User: The target is a bacterial DUF1579 domain-containing protein.

Target sequence: MSDNAQGQTDSGMPECMNVEELEQHRWLARFVGDWSFTARMQNPDGSEHVTQGSESVSMLGDIWFVADGQGEMPDGGSAKMRMTVGYDPARGKFVGSWIGTMMLLHWVYEGQLSEDGNSLHLVAEGPDFSGGNSTRMYRDTIEYVSDDFRRLRSAMQAEDGSWQEFNVAEYHRVK

Starting minibinder: MFLLFVFLQIQLENAIKKFKEAGDDDDISDEELKSLLFALKLFKQVNPKTADKYSDALDRVEEILRRRARR

Computed backbone of the complex, before any changes:
């Protein structure tokens, strides 16, 4: 049985100042360790493009997921990136960020676990790369499969509100 | 967002390849050229370290559109 404190603790202190490791933080901690990943995408001409990389996951203070990764770019270069994820109990949402060496964009995530608890959907607003002056919603989904295997599913939101997956990476723990 | 970047760069690279294989003849529609121009400009803004890689394609697309506007 757990108390569901929202906004402030029984002592009157703001909830953000009462640091406590929650189930959401423990869910994130399942990924601590080193990983290799592979993503396969079909080019418009039907050929396959394969992207490979690695990621090291750690927890800052047992409450912040931090993933430092690197991956192959299509042009043959290498990129480095960092994802952070935490949980804001006052808002009932996961929160986070993503930055990488190949873009000057600062991506800000908000997220929720799926109903079955196996996937974390992280949504961020960014430029509409297809045109116009508007922004668009993008989603990275961390899908837990086993302690040694996970997927990252990437999607963008269509005009009708549906999510259109365009890439999937498979992550294997490095033993 | 890494997978988004990979996806976007592959789409741009393939569009540039198609453009180079077609050349600057009249078989390439204004709509296709304007879509490519938009993608080149946007990608240049968000990925400045590779901007020089796309500058020749950008210049050619702009020149073709200018020439067609004078017809």

Reply: Every structure and outcome here comes from computational prediction, with no experimental check.

User: Would F to W at position 7, with P to M at position 48, count as affinity-maturing?

Reply: No, predicted affinity stays flat, so the parent is kept. In the binder's first helix, W7 meets the same target residues as F7: M41, M156 and F166. In a binder loop, M48 trades the proline's contact with target L104 for one with M102. Both changes appear to offer comparable nonpolar contact.

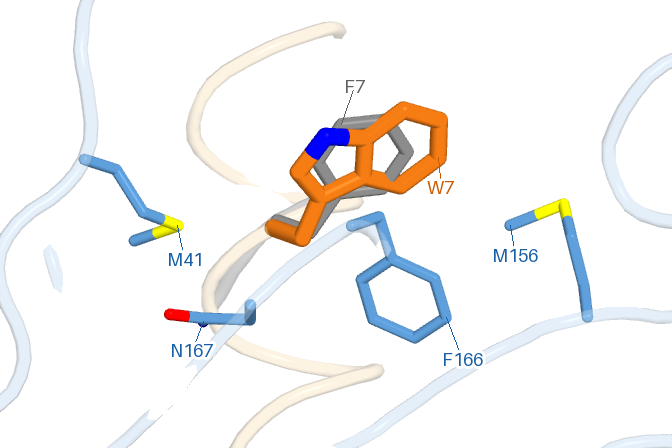
F to W at position 7 near target M41, M156 and F166, with the old side chain gray, the new one orange and target residues blue. Throughout, dashed lines are the polar contacts of just the one model drawn; the text follows the consensus of the predictions, so the two can differ.

User: What's the effect on binding of L to F at position 8 and A to R at position 39?

Reply: Strongly positive in the prediction, and this mutant becomes the parent. Binder L8 touches only target F129, whereas F8 also reaches S130, M156 and F166. In the second helix, A39 has no lasting contact, but R39 lies along target F129, S130 and G131. The ring plausibly fills a hydrophobic gap while the long arginine covers the loop, though their contributions can't be separated.

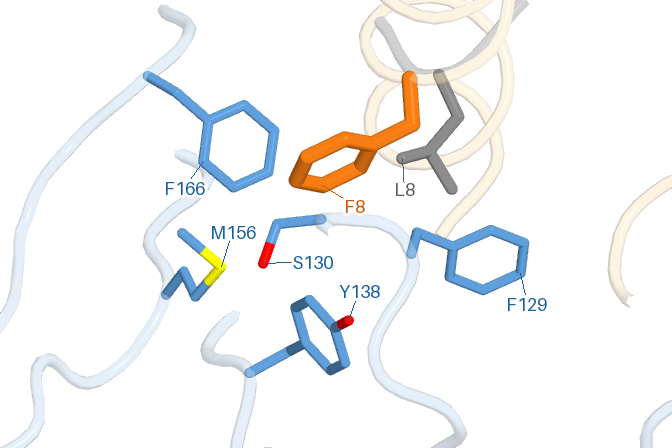
L to F at position 8, with target F129, S130, M156 and F166.

User: Are F to L at position 7 and L to V at position 42 likely to strengthen binding?

Reply: No, they probably weaken it, and neither is kept. Binder L7 still touches target M41 and F166, but V42 keeps only F129, losing the leucine's reach to P127. Binder F8 also slips away from target S130, M156 and F166. The smaller side chains may leave the interface looser.

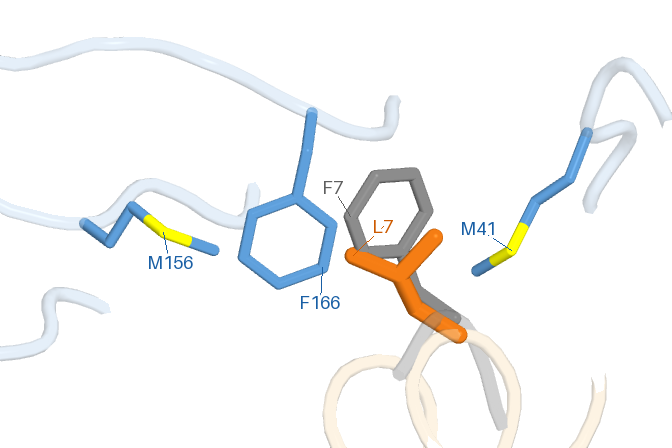
F to L at position 7, with target M41, M156 and F166.

User: Would F to A at position 5, with K to N at position 53, mature affinity?

Reply: No, predicted affinity erodes sharply, so the parent stays. Binder F5 nestles among target M73, M102 and M103, flexible side chains well suited to an aromatic ring, while A5 reaches only M102. In the third helix, N53 gives up the lysine's salt bridge to target D75 and only grazes it. Either loss could be costly.

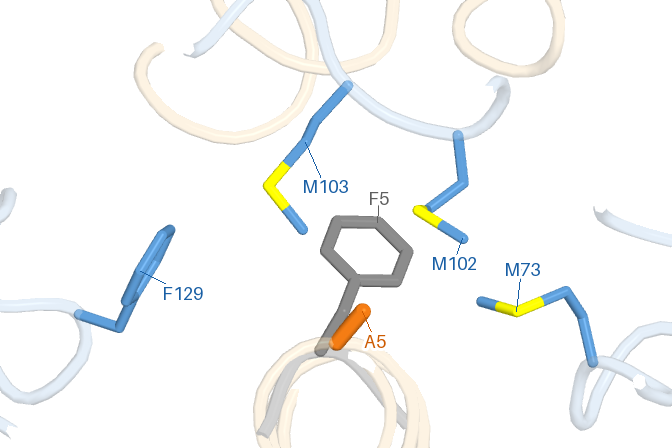
F to A at position 5, with target M73, M102, M103 and F129.

User: How do M to L at position 1 and F to M at position 5 affect binding?

Reply: The predicted effect is strongly negative, and both are dropped. Binder L1 keeps target W98, W107, Y109 and the backbone hydrogen bond to D140, but misses Y138. Binder M5 keeps target M102 and M103 and exchanges M73 for F129. Both replacements are hydrophobic, so shape seems to matter at one or both sites.

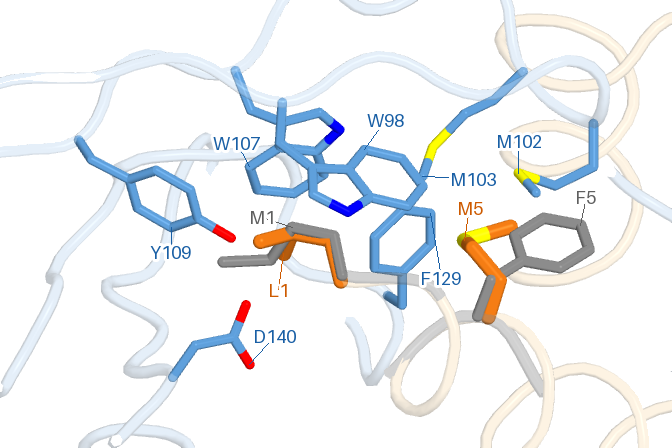
M to L at position 1 and F to M at position 5, with target W98, M102, M103, W107, Y109 and F129.

User: Is M to L at position 1 likely to strengthen binding alongside F to Y at position 43?

Reply: No, the pair probably weakens it, so the parent stands. Binder L1 again misses target Y138, and Y43 leaves the phenylalanine's partner, target F129, and just brushes D75. Branched leucine may fit the aromatic pocket less well than flexible methionine, although it is never tested alone.

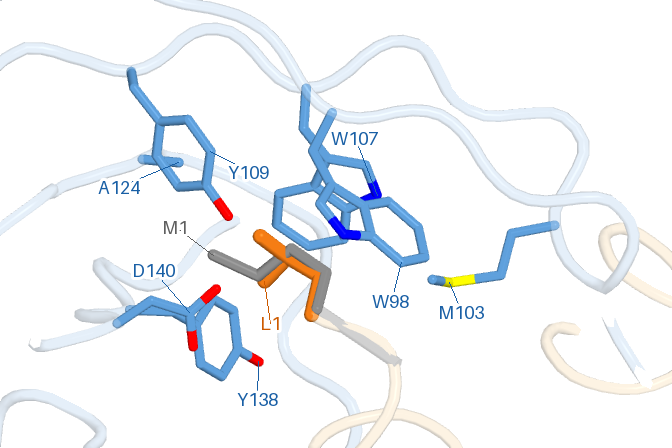
M to L at position 1, with target W98, W107, Y109, Y138 and D140.

User: Would F to M at position 7 and N to Y at position 47 be affinity-maturing changes?

Reply: No, they erode predicted affinity and are discarded. Binder M7 keeps target M41 and F166 and adds M156, while Y47, in a loop, adds target M73 to the asparagine's M102. However, binder F8 loses target M156 and F166, and binder V46 loses F129. The new contacts may come at their neighbors' expense.

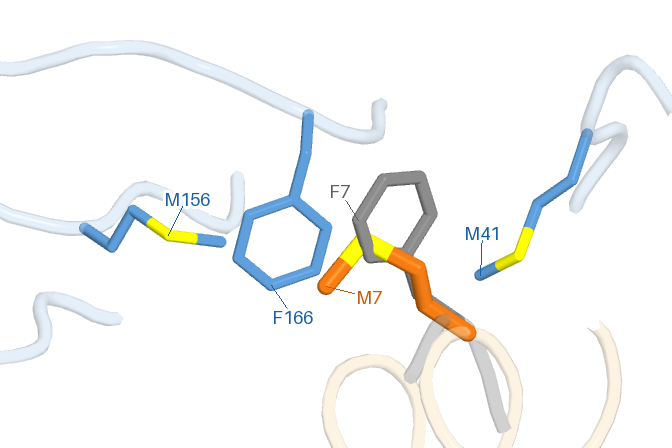
F to M at position 7, with target M41, M156 and F166.

User: What do F to Y at position 2 and F to N at position 38 do to binding?

Reply: The predicted effect is positive, making this the new parent. Binder Y2 keeps the ring's contacts with target F37, G71 and M81, gives up A79, W98 and M102, and hydrogen-bonds to T51 and the E72 backbone. Binder F38 merely rests against target G131, whereas N38 hydrogen-bonds to that residue's backbone and to N133. Both seem to satisfy polar groups that phenylalanine cannot, but either could account for the gain.

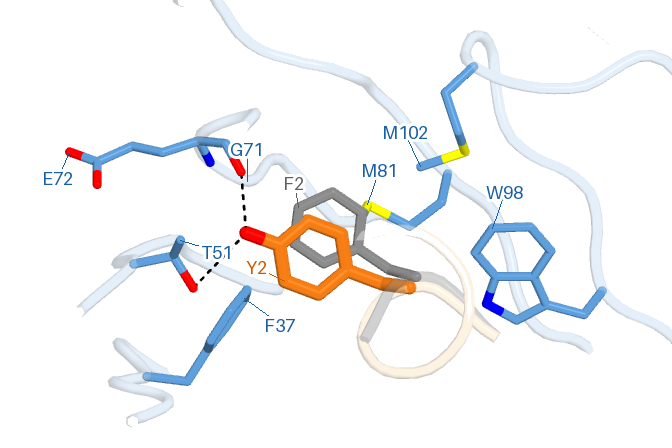
F to Y at position 2, with target F37, T51, G71, E72 and M81.

User: Are L to F at position 3 and S to R at position 35 likely to strengthen binding?

Reply: No, they are probably neutral, and the parent is unchanged. Binder F3 keeps target L152, N167 and A169, leaves S154 and V168, and spreads to F37, A39, M41, T51 and Y171. Binder R35 lies against target S130 and G131 but loses the serine's hydrogen bond to the S130 backbone. The gains and losses may cancel.

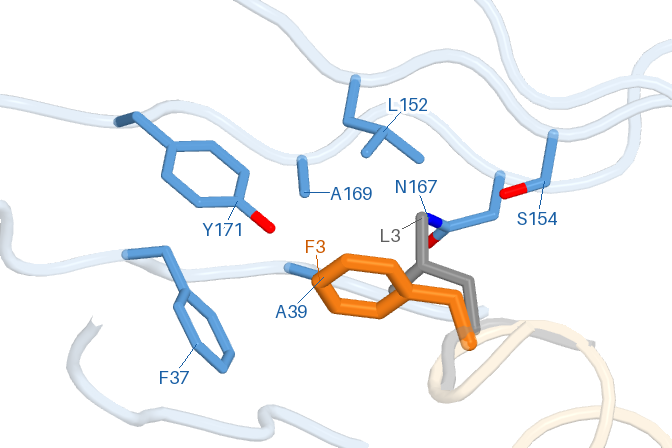
L to F at position 3, with target F37, A39, L152, N167, A169 and Y171.

User: Would F to Y at position 8, with R to N at position 39, mature affinity?

Reply: No, predicted affinity falls, so neither carries forward. Binder Y8 retains target F129 and S130 but loses M156 and F166, perhaps because its hydroxyl suits that hydrophobic spot poorly. The shorter binder N39 replaces arginine's spread across target F129 to G131 with a hydrogen bond to the G131 backbone.

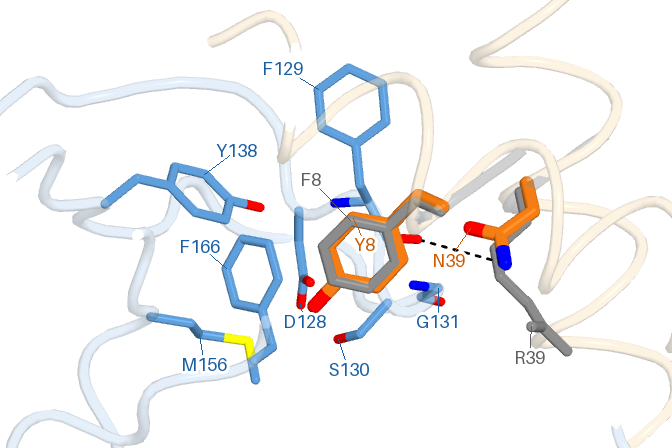
F to Y at position 8 and R to N at position 39, with target F129, S130, G131, M156 and F166.

User: What's the effect on binding of Y to F at position 2 and F to L at position 8?

Reply: Negative, as modelled, and the parent stays. Binder F2 regains its wider nonpolar contacts but forfeits the hydrogen bonds to target T51 and E72, and binder L8 retreats to target F129 alone. Binder N38 and R39 are still present, so at least one of Y2 and F8 appears to matter in its own right.

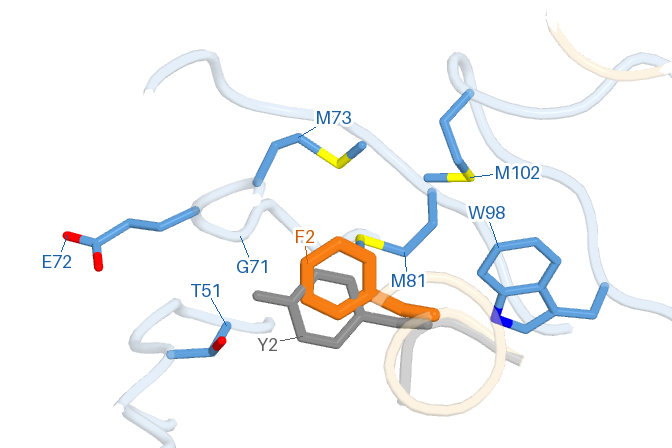
Y to F at position 2, with target T51, G71, E72, M81, W98 and M102.

User: Should L to M at position 4 and R to Q at position 39 strengthen binding?

Reply: No, they are probably neutral and aren't adopted. Binder M4 adds target W107 to the leucine's F129, Y138 and F166. Binder Q39 still covers target S130 and G131, and now hydrogen-bonds to the F129 backbone. Arginine's charge may therefore be dispensable, unless M4 masks a loss.

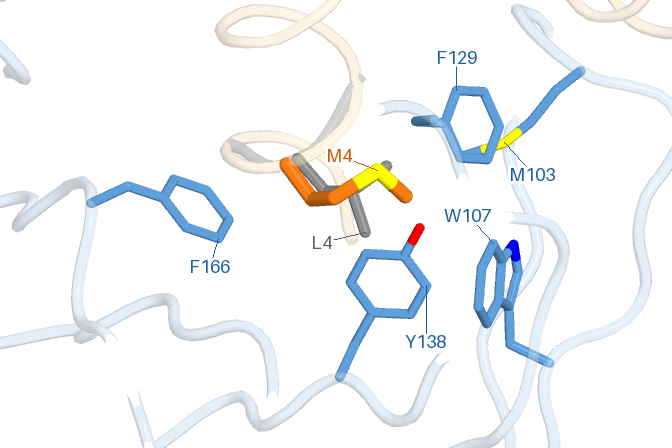
L to M at position 4, with target W107, F129, Y138 and F166.

User: Would F to W at position 7 be affinity-maturing when paired with V to L at position 46?

Reply: No, computed affinity stays level, so the parent remains. Binder W7 adds target F129 and M156 to M41 and F166. Binder L46 keeps the valine's contacts with target M103 and L105 and its backbone hydrogen bond with L104, and also reaches F129. Binder F8 loses target S130 and M156, so the extra bulk may simply redistribute contact.

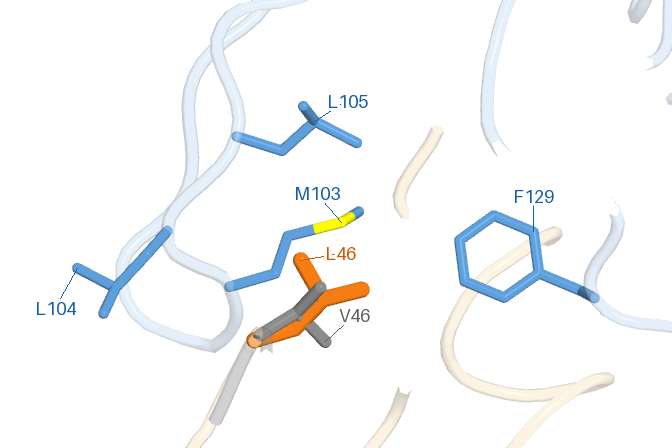
V to L at position 46, with target M103, L104, L105 and F129.

User: What effect do F to Y at position 7 and F to L at position 43 have on binding?

Reply: A neutral one in the prediction, and neither is retained. Binder Y7 holds target M41 and F166 and adds M156. Binder L43 loses target F129 and finds no stable partner, which suggests that the ring at position 43 is not essential.

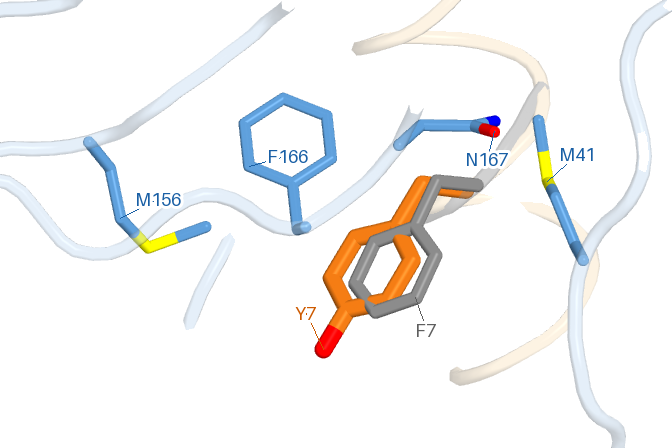
F to Y at position 7, with target M41, M156 and F166.

User: Are F to E at position 7 and V to F at position 46 likely to strengthen binding?

Reply: No, they probably weaken it, so the parent is kept. Binder E7 keeps target F166 and hydrogen-bonds to N167, but loses M41 and brings a charge to a largely nonpolar patch. Binder F46 preserves the backbone bond to target L104 and the L105 contact, but leaves M103 for L104 and P127. Either the charge or the bulk could be responsible.

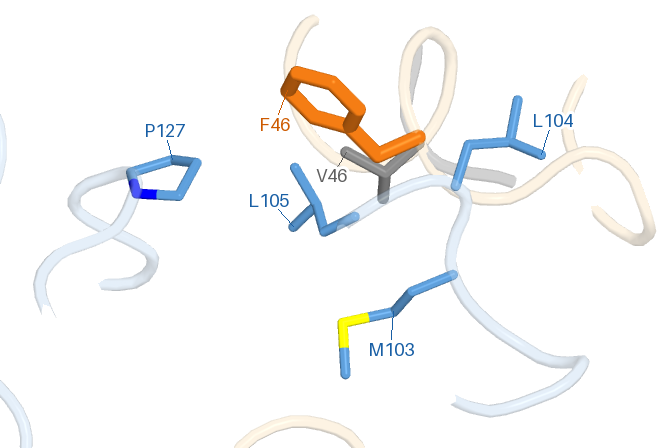
V to F at position 46, with target M103, L104, L105 and P127.

User: Would Q to N at position 11, with S to R at position 35, count as affinity-maturing?

Reply: No, predicted affinity is about the same, and the parent stands. Binder Q11 only skims target Q42 and P44, so N11 loses little by falling out of contact. Binder R35 here hydrogen-bonds to the target S130 backbone, as serine does. Both positions seem tolerant.

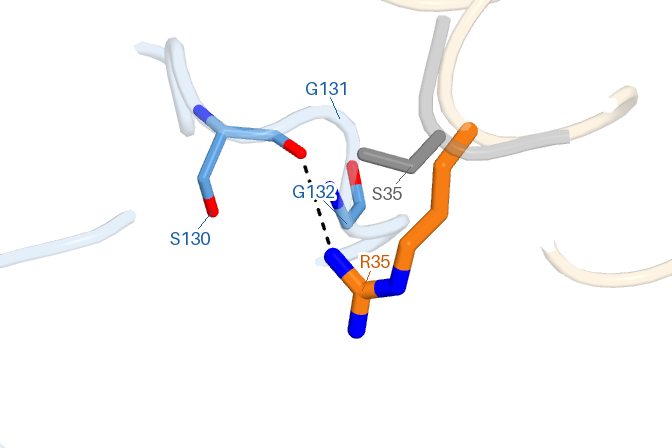
S to R at position 35, with target S130, G131 and G132.

User: Which design comes out best overall?

Reply: The one carrying F to Y at position 2, L to F at position 8, F to N at position 38 and A to R at position 39. It is predicted to bind far better than the start, with a confidently modelled interface.

Its sequence is: MYLLFVFFQIQLENAIKKFKEAGDDDDISDEELKSLLNRLKLFKQVNPKTADKYSDALDRVEEILRRRARR

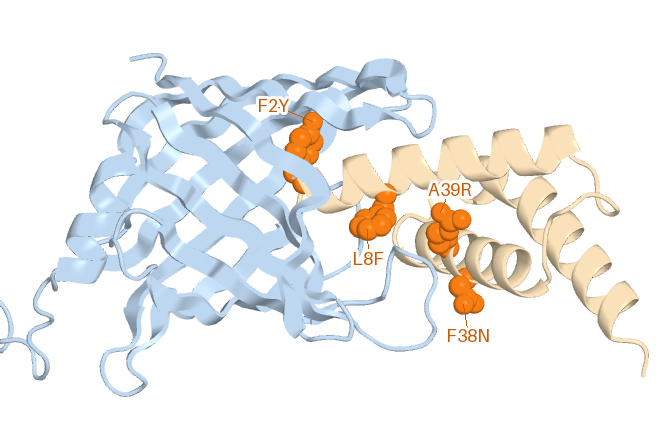
The final complex, with the target pale blue, the binder pale orange and the side chains that differ from the start as orange spheres.

User: What does this target want from a binder?

Reply: The predictions favor a largely hydrophobic first helix, though the paired changes make each position's role an inference. That means binder M1 in the pocket of target W98, W107 and Y109, F5 among the target's methionines, and F8 spanning target F129, M156 and F166. Binder Y2 adds hydrogen bonds to target T51 and E72. Position 7 does best with an aromatic, whether F, W or Y, while position 3 accepts L or F, and position 4 L or M.

On the second helix, they favor polar side chains along the target's loop from F129 to N133, with N at position 38 and R or Q at 39. Aliphatic residues fit further along: L at 42, and V or L at 46, whose backbone bonds to target L104.

They argue against leucine at position 1, losing the ring at 5 or 7, and leucine or tyrosine at 8. Sacrificing the salt bridge from binder K53 to target D75 and placing phenylalanine at 46 also look risky. Added bulk and extra contacts do not reliably improve predicted binding.